The target is a protein from Mycobacteriaceae that contains a barstar (barnase inhibitor) domain. Its binding site is a mostly helical surface bordered by a strand near the end of the sequence shown.

Target sequence: MKTYEIDGSAVASKADFFTEIGRAVNGEGGYFGSNLDALADCLRGGFGTPDDGKFRFVITSYKHVKDAVGEDVWSALLTIFTTEGVDLWLRS

Starting design, an 89-residue minibinder: NLSFKEYKKYLLNLLLRDVRKLVKRFGDPNEEEIAKEGQRRAIKLFKKLAKLVPSGKSEKGRKKALYEAYVAALHEIVKFIIKALEASQ

A model of the two together, with the target as the first chain:
């Protein structure tokens, strides 16, 4: 099981979230979507996550991310992880 | 190839599973109560939206509209759960 840690304290904007998840999956400067639709595509596979689908995400400082991206984007992010069937863990 | 009725049942079951998985992500001590209320609200909303799918569209179009109803219902329940967890502090 591969675990990708998203450092919520590094996220000050919507754009920062996409930079940070790109780093978490594909390393510094890596790509894992640049908008919500692109993120959903990446979560379906083929963009750096294991082909066997055995991976999950953890967002630390998740309330900071919610404040930084705003409630509308935050609810959309949670919806996307859910509809794409990707396991997501939220830590304070 | 699922019929419209079978697909609706599939999406309803998926929605109930999604709501429970979503609440579990937070690890809140009230997760069972929040999940049950979320599921109750999700069922009501999805059934309401599914009734609005026009009968005159193609089967593919009706299934697409039904999937959109599922996503819309889920998104509203995500909003409910976020608020419920904030109140649970």
């Amino acid at each position: 099981m591969k675990t990708y840690e998203i450092d919520g304290s590094a996220v000050a904007s919507k754009a920062d979230f996409f930079t940070e998840i790109g780093r978490a999956v594909n390393g510094e400067g890596g790509y894992f979507g640049s908008n919500l639709d692109a993120l959903a595509d990446c979560l379906r596979g083929g963009f750096g996550t294991p082909d066997d689908g055995k991976f999950r995400f953890v967002i630390t400082s998740y309330k900071h991310v919610k404040d930084a991206v705003g409630e509308d984007v935050w609810s959309a992010l949670l919806t996307i992880f859910t509809t794409e069937g990707v396991d997501l863990w939220l830590r304070s | 190839n699922l019929s419209f009725k079978e697909y609706k049942k599939y999406l309803l079951n998926l929605l109930l599973r999604d709501v429970r998985k979503l609440v579990k992500r937070f690890g809140d001590p009230n997760e069972e109560e929040i999940a049950k209320e979320g599921q109750r609200r999700a069922i009501k909303l999805f059934k309401k939206l599914a009734k609005l799918v026009p009968s005159g569209k193609s089967e593919k179009g009706r299934k697409k509209a039904l999937y959109e109803a599922y996503v819309a219902a889920l998104h509203e329940i995500v909003k409910f759960i976020i608020k419920a967890l904030e109140a649970s502090q």

All structures and binding effects described here come from computation rather than experiment.

The binder meets the site with two helices. From helix 1, Asp18, Leu22, Arg25 and Phe26 together reach target Tyr62, Leu78, Thr82, Leu88 and Leu90. From helix 3, Tyr70, Leu74, His75, Val78 and Ile82 lie along the target helix between Trp74 and Thr83. Each variant is made from the best design so far, the incumbent, and compared with it.

The first variant carries Asp18→Leu in helix 1, and its predicted affinity is far lower. Aspartate rests against target Thr82, whereas with leucine the binder has no reliably modelled position on the target. The edit trades a charged group for a hydrophobic one, so polarity may matter here.

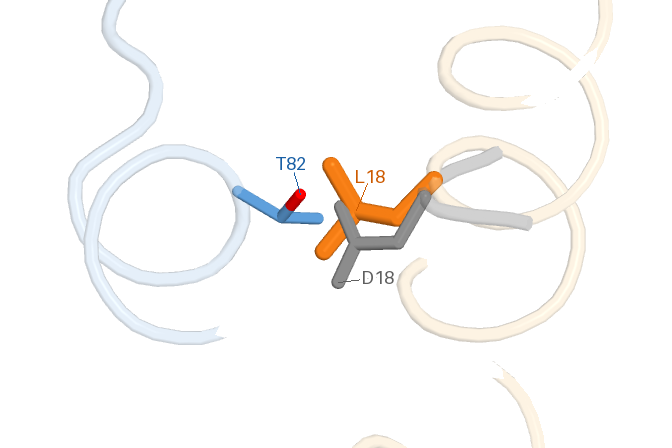
Binder Asp18→Leu beside target Thr82, with the old side chain in gray, the new one in orange and the target residue in blue. Throughout, dashed lines are the polar contacts of just the one model drawn; some don't hold up in repeat predictions, and the text doesn't count them.

At the same position, Asp18→His also gives much lower predicted affinity. Histidine is polar, yet the complex is again too uncertain to interpret. Both results would fit a need for a short or negatively charged side chain, although the contact with target Thr82 does not explain why.

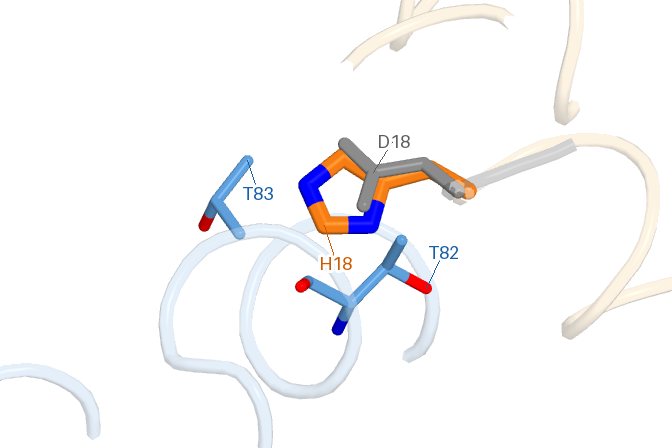
Binder Asp18→His with target Thr82 and Thr83.

With Lys79→Gln in helix 3, predicted affinity falls steeply. The lysine only grazes target Ser75, but replacing it with neutral glutamine leaves no dependable binding arrangement. So light a contact does not account for the loss.

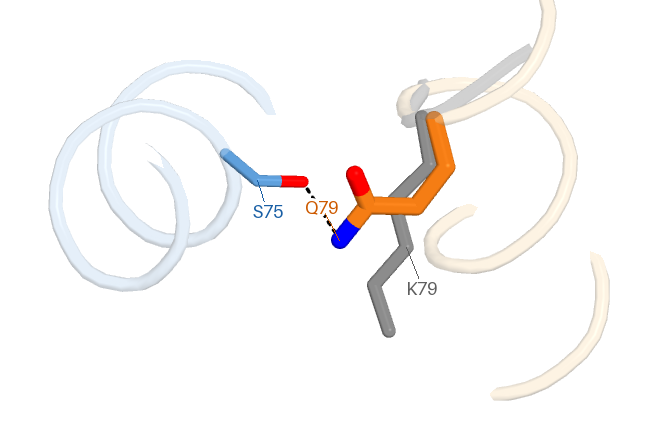
The Lys79→Gln edit near target Ser75.

One helical turn earlier, His75→Thr makes predicted affinity far lower. Histidine hydrogen-bonds to target Ser75 and lies against both that residue and Thr79. The short, branched threonine may cover too little of this surface, though the variant cannot be placed well enough to tell.

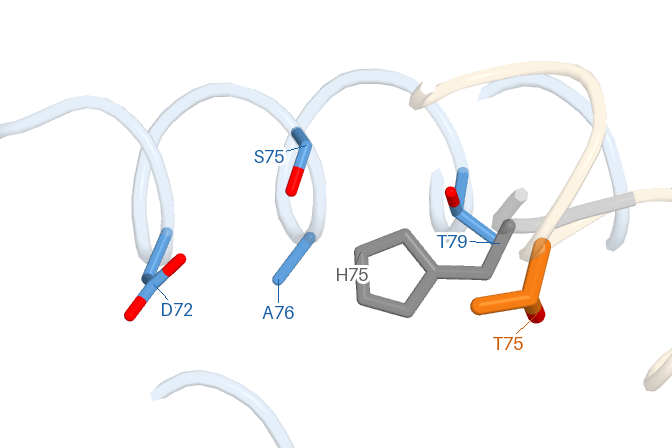
The His75→Thr edit among target Asp72, Ser75, Ala76 and Thr79.

Leu85→Val, near the end of helix 3, gives far higher predicted affinity. Leucine has no consistent contact with the target, and valine only brushes target Tyr62, which hardly explains so large a gain. Perhaps the smaller side chain lets the binder's helices settle differently. This variant replaces the starting design as the incumbent.

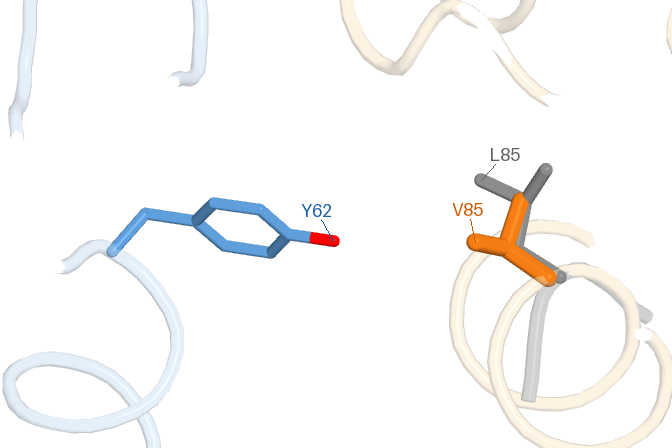
Binder Leu85→Val next to target Tyr62.

The next variant adds Val78→Tyr in helix 3, and predicted affinity is much lower. Valine sits in the middle of the interface, against target Ser75, Leu78 and Thr79. With tyrosine no convincing complex emerges, plausibly because an aromatic ring cannot fit between the closely packed helices.

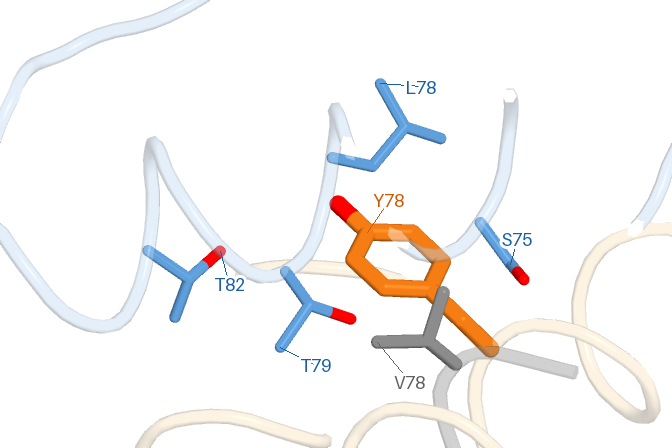
Binder Val78→Tyr facing target Ser75, Leu78, Thr79 and Thr82.

A turn further along, Ile82→Tyr sharply lowers predicted affinity. Isoleucine nestles against target Trp74, Ser75 and Leu78, a largely hydrophobic patch that suits an aliphatic side chain. The tyrosine variant has no well-defined placement, suggesting that a long, flat ring with a polar tip matches this patch poorly.

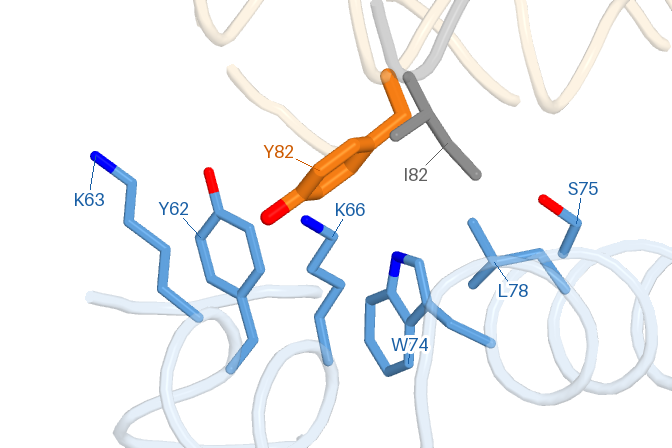
The Ile82→Tyr edit with surrounding target residues, including Trp74, Ser75 and Leu78.

For Val78→Leu, predicted affinity is far lower than the incumbent's. Valine's fit against target Ser75, Leu78 and Thr79 gives way to an uncertain complex. Leucine is also hydrophobic, but it is a carbon larger and branches further from the backbone, so size and shape appear to matter here.

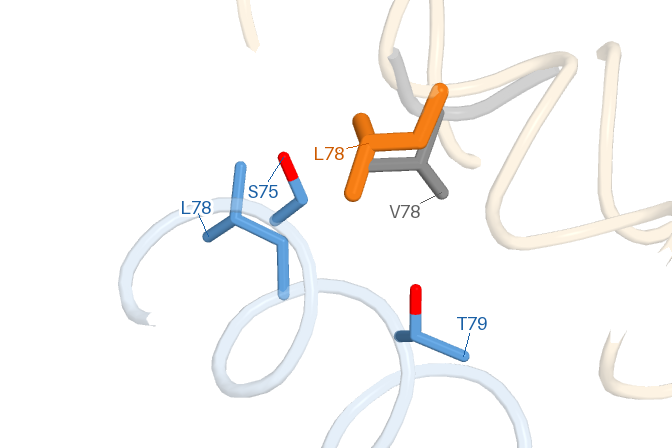
Binder Val78→Leu opposite target Ser75, Leu78 and Thr79.

In helix 1, Leu22→Tyr brings a large drop in predicted affinity. Leucine makes a hydrophobic contact with target Leu78, and with tyrosine the binder's position becomes unclear. A likely reading is that the ring needs more room than this part of the interface offers.

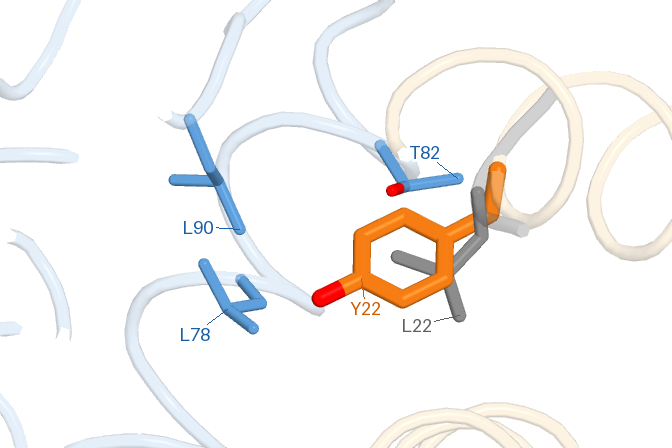
The Leu22→Tyr edit with target Leu78, Thr82 and Leu90.

Ile82→Leu exchanges one isomer for another, and predicted affinity is much lower. Leucine still touches target Trp74, Ser75 and Leu78, but contacts change over in helix 1. Binder Leu22 loses target Leu78, while binder Arg25 trades its contacts with the target's Val86 backbone and Leu88 for a salt bridge to Asp87 and packing against Trp89. Moving a single branch point may therefore shift how the whole binder sits.

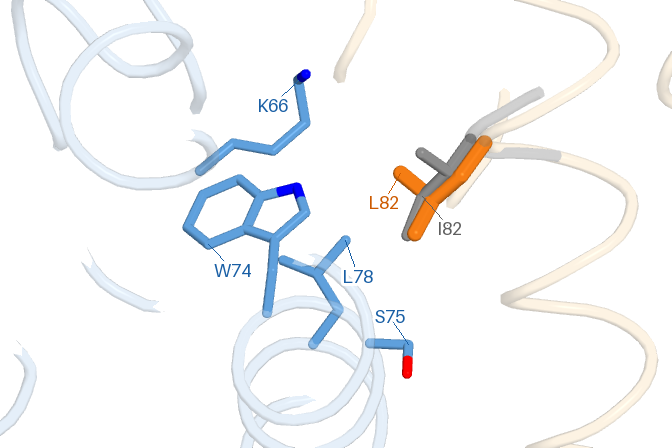
Binder Ile82→Leu with target Lys66, Trp74, Ser75 and Leu78.

Phe26→Val in helix 1 leaves predicted affinity about the same. The phenylalanine ring lies against target Tyr62, Leu78 and Leu90, whereas valine only just reaches Leu90. Binder Arg25 loses its hydrogen bond to the target's Val86 backbone but gains a salt bridge to Asp87 and contact with Trp89, which may offset the missing ring. The incumbent keeps Phe26.

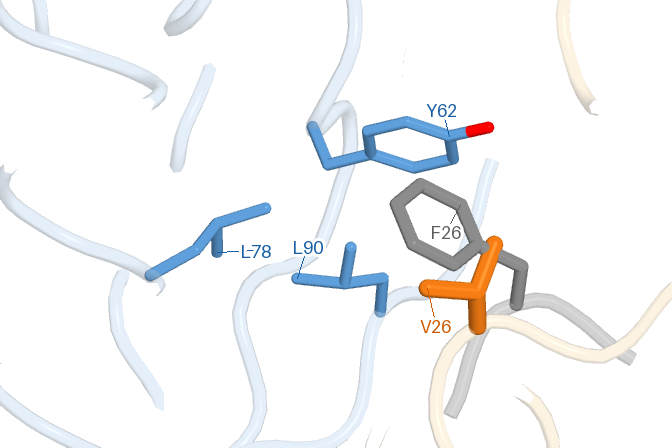
The Phe26→Val edit beside target Tyr62, Leu78 and Leu90.

With Lys83→Leu in helix 3, predicted affinity is essentially unchanged. The lysine's salt bridge to target Glu71 disappears and leucine finds no lasting partner, while binder Arg25 gains a hydrogen bond to the backbone of target Leu78. Salt bridges often contribute little when water competes for both charges, which may be the case here. The edit is not kept.

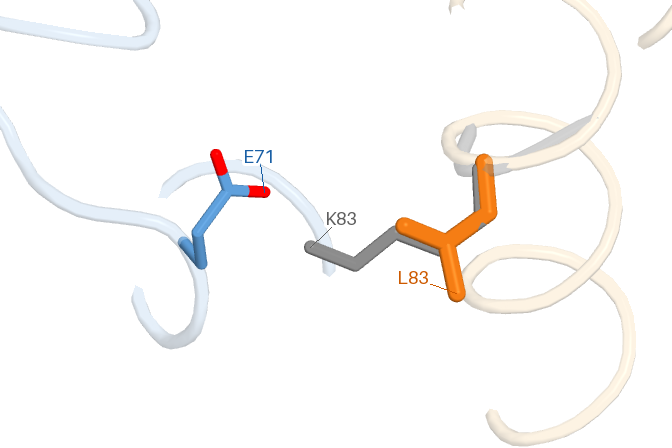
Binder Lys83→Leu near target Glu71.

Tyr70→Leu, earlier in helix 3, lowers predicted affinity. Tyrosine leans on target Thr83, which the shorter leucine does not consistently reach, and binder Leu74 also loses contact with target Thr79. The ring probably helps seat this end of the helix.

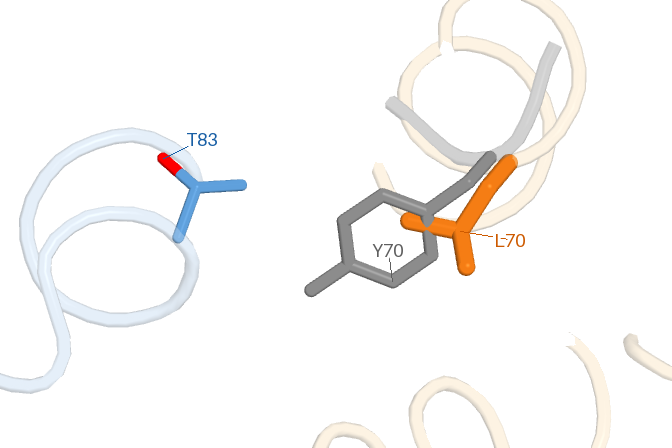
The Tyr70→Leu edit next to target Thr83.

Back in helix 1, Leu22→Val gives higher predicted affinity. Valine touches target Thr82, where leucine touched target Leu78. Binder Arg25 gains packing against Thr82 and a hydrogen bond to the Leu78 backbone, although binder Val78 loses target Thr79. Taken with the tyrosine result, this suggests that a small side chain at position 22 lets helix 1 sit more snugly. The new incumbent carries Leu22→Val/Leu85→Val.

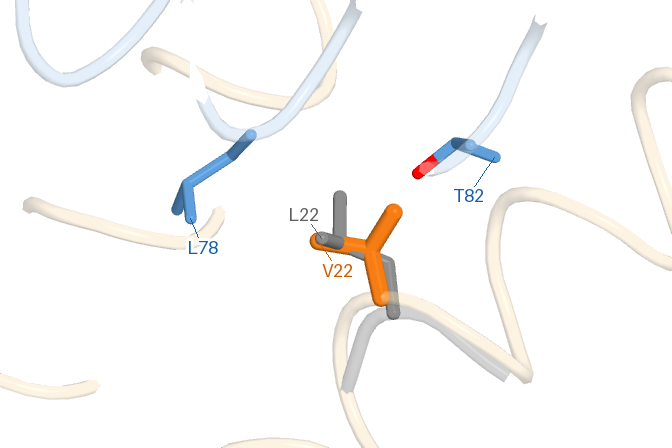
Binder Leu22→Val with target Leu78 and Thr82.

Gln89→Asp changes the binder's last residue, and predicted affinity stays level. A hydrogen bond to target Lys63 becomes a salt bridge with the same residue. The charges are complementary, but at a presumably mobile chain end the pairing may be worth no more than the bond it replaces. Gln89 stays.

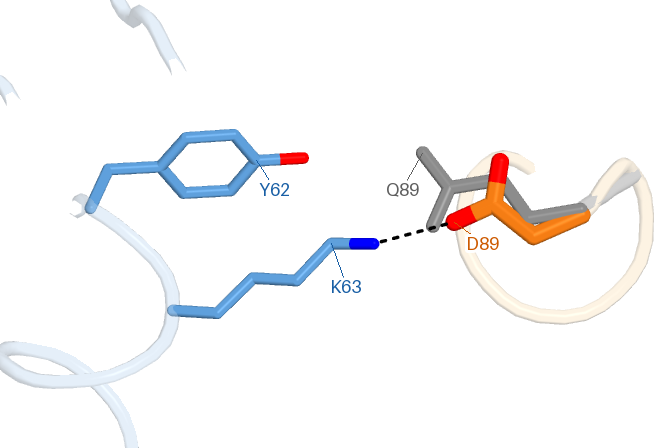
The Gln89→Asp edit near target Tyr62 and Lys63.

The variant with Val78→Ser has far lower predicted affinity. Serine hydrogen-bonds to target Thr79 but gives up valine's packing against target Ser75 and Leu78. Binder His75 also loses target Thr79, and a new salt bridge between binder Lys79 and target Asp72 does not make up the difference. Alongside tyrosine and leucine, serine suggests that position 78 must be both compact and hydrophobic.

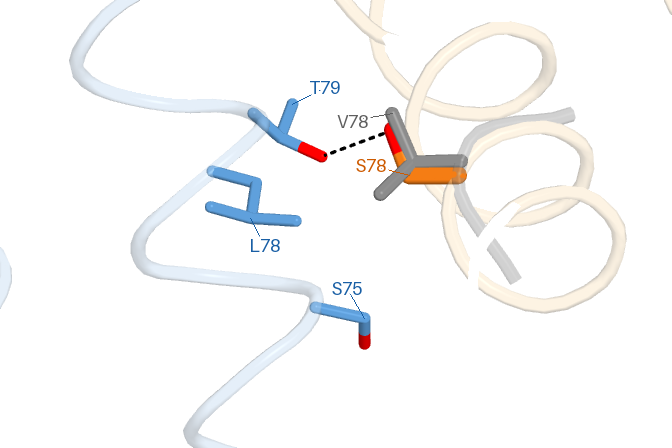
Binder Val78→Ser facing target Ser75, Leu78 and Thr79.

His75→Tyr makes no appreciable difference to predicted affinity. In the incumbent, histidine lies across target Ser75, Ala76 and Thr79, with hydrogen bonds to Ser75 and the Ala76 backbone. Tyrosine keeps only the packing against Ser75 and Ala76. Since threonine fares so poorly here, albeit in the starting design, a ring may matter more than those hydrogen bonds. The incumbent retains His75.

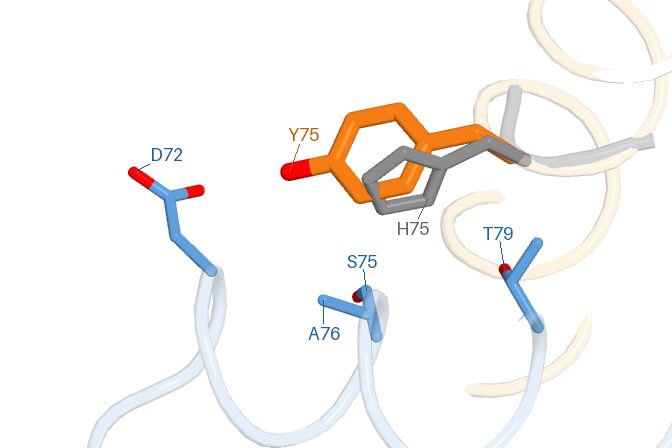
The His75→Tyr edit among target Asp72, Ser75, Ala76 and Thr79.

With Arg25→Met in helix 1, predicted affinity is higher. Arginine hydrogen-bonds to target Thr82 and the backbones of Leu78, Val86 and Leu88, while lying against Phe81, Thr82, Leu88 and Leu90. Methionine drops those side-chain hydrogen bonds, settles against target Leu78, Leu88 and Leu90, and keeps the main-chain hydrogen bond with Leu90. Burying a charge is costly, so a flexible nonpolar side chain plausibly suits this leucine cluster better. This variant becomes the incumbent.

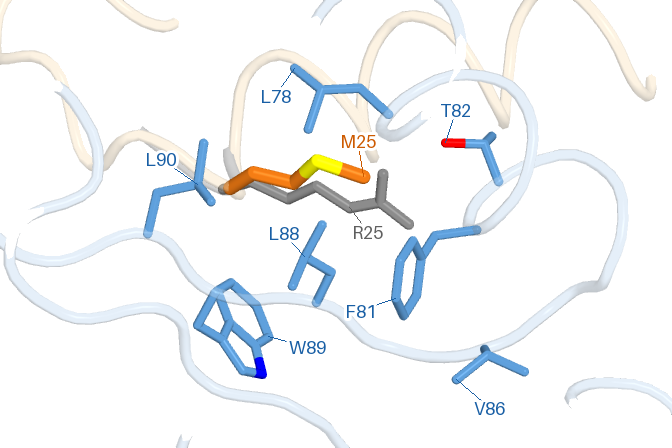
Binder Arg25→Met with nearby target residues, including Leu78, Thr82, Leu88 and Leu90.

Leu14→Arg, earlier in helix 1, leaves predicted affinity about where it was. Leucine has no regular target partner, while arginine reaches the backbone of target Thr83 with a hydrogen bond. At the rim of the interface, that bond may merely replace one to water. The edit is not carried forward.

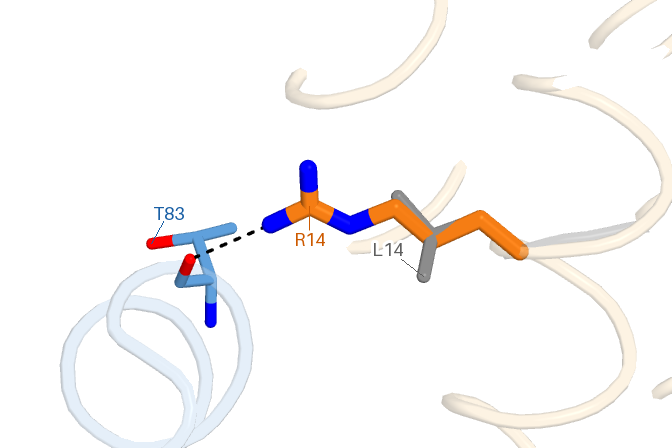
The Leu14→Arg edit near target Thr83.

The best design overall carries Leu22→Val/Arg25→Met/Leu85→Val. Its predicted affinity is far higher than that of the starting design, and its interface is modelled with confidence.

Final sequence: NLSFKEYKKYLLNLLLRDVRKVVKMFGDPNEEEIAKEGQRRAIKLFKKLAKLVPSGKSEKGRKKALYEAYVAALHEIVKFIIKAVEASQ

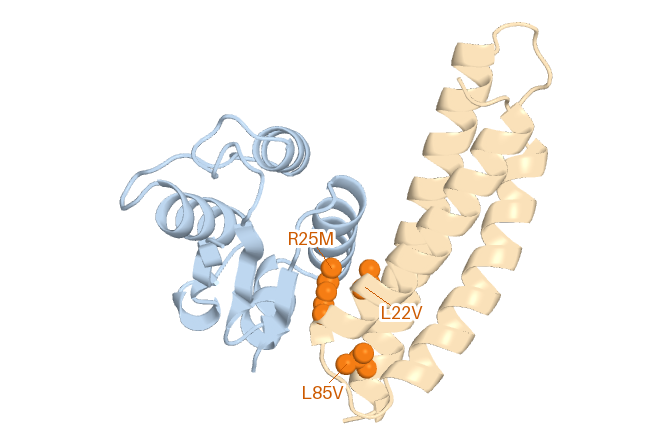
The whole final complex, with the target in pale blue, the binder in pale orange and the side chains from Leu22→Val/Arg25→Met/Leu85→Val as orange spheres.

Against this target, the predictions favor a closely fitted hydrophobic interface around target Leu78. On binder helix 3, that means β-branched side chains of particular sizes: Val78 against target Ser75 and Leu78, and Ile82 against the same pair and Trp74. Rings are favored earlier in that helix, with tyrosine at binder position 70 reaching target Thr83, and histidine or tyrosine at binder position 75 covering target Ser75 and Ala76. On helix 1, the preference is for Asp18 and a small Val22 beside target Thr82, with uncharged Met25 among target Leu78, Leu88 and Leu90. Binder Val85 and Lys79 are also favored, for reasons their contacts do not reveal.

The predictions argue against tyrosine at binder positions 22, 78 and 82, against even the conservative leucine at 78 and 82, and against small polar residues at 75 and 78. Adding or removing peripheral polar contacts at binder positions 14, 83 and 89 changes little, so predicted affinity appears to depend more on side-chain fit at the centre of the site than on extra hydrogen bonds or salt bridges at its edge.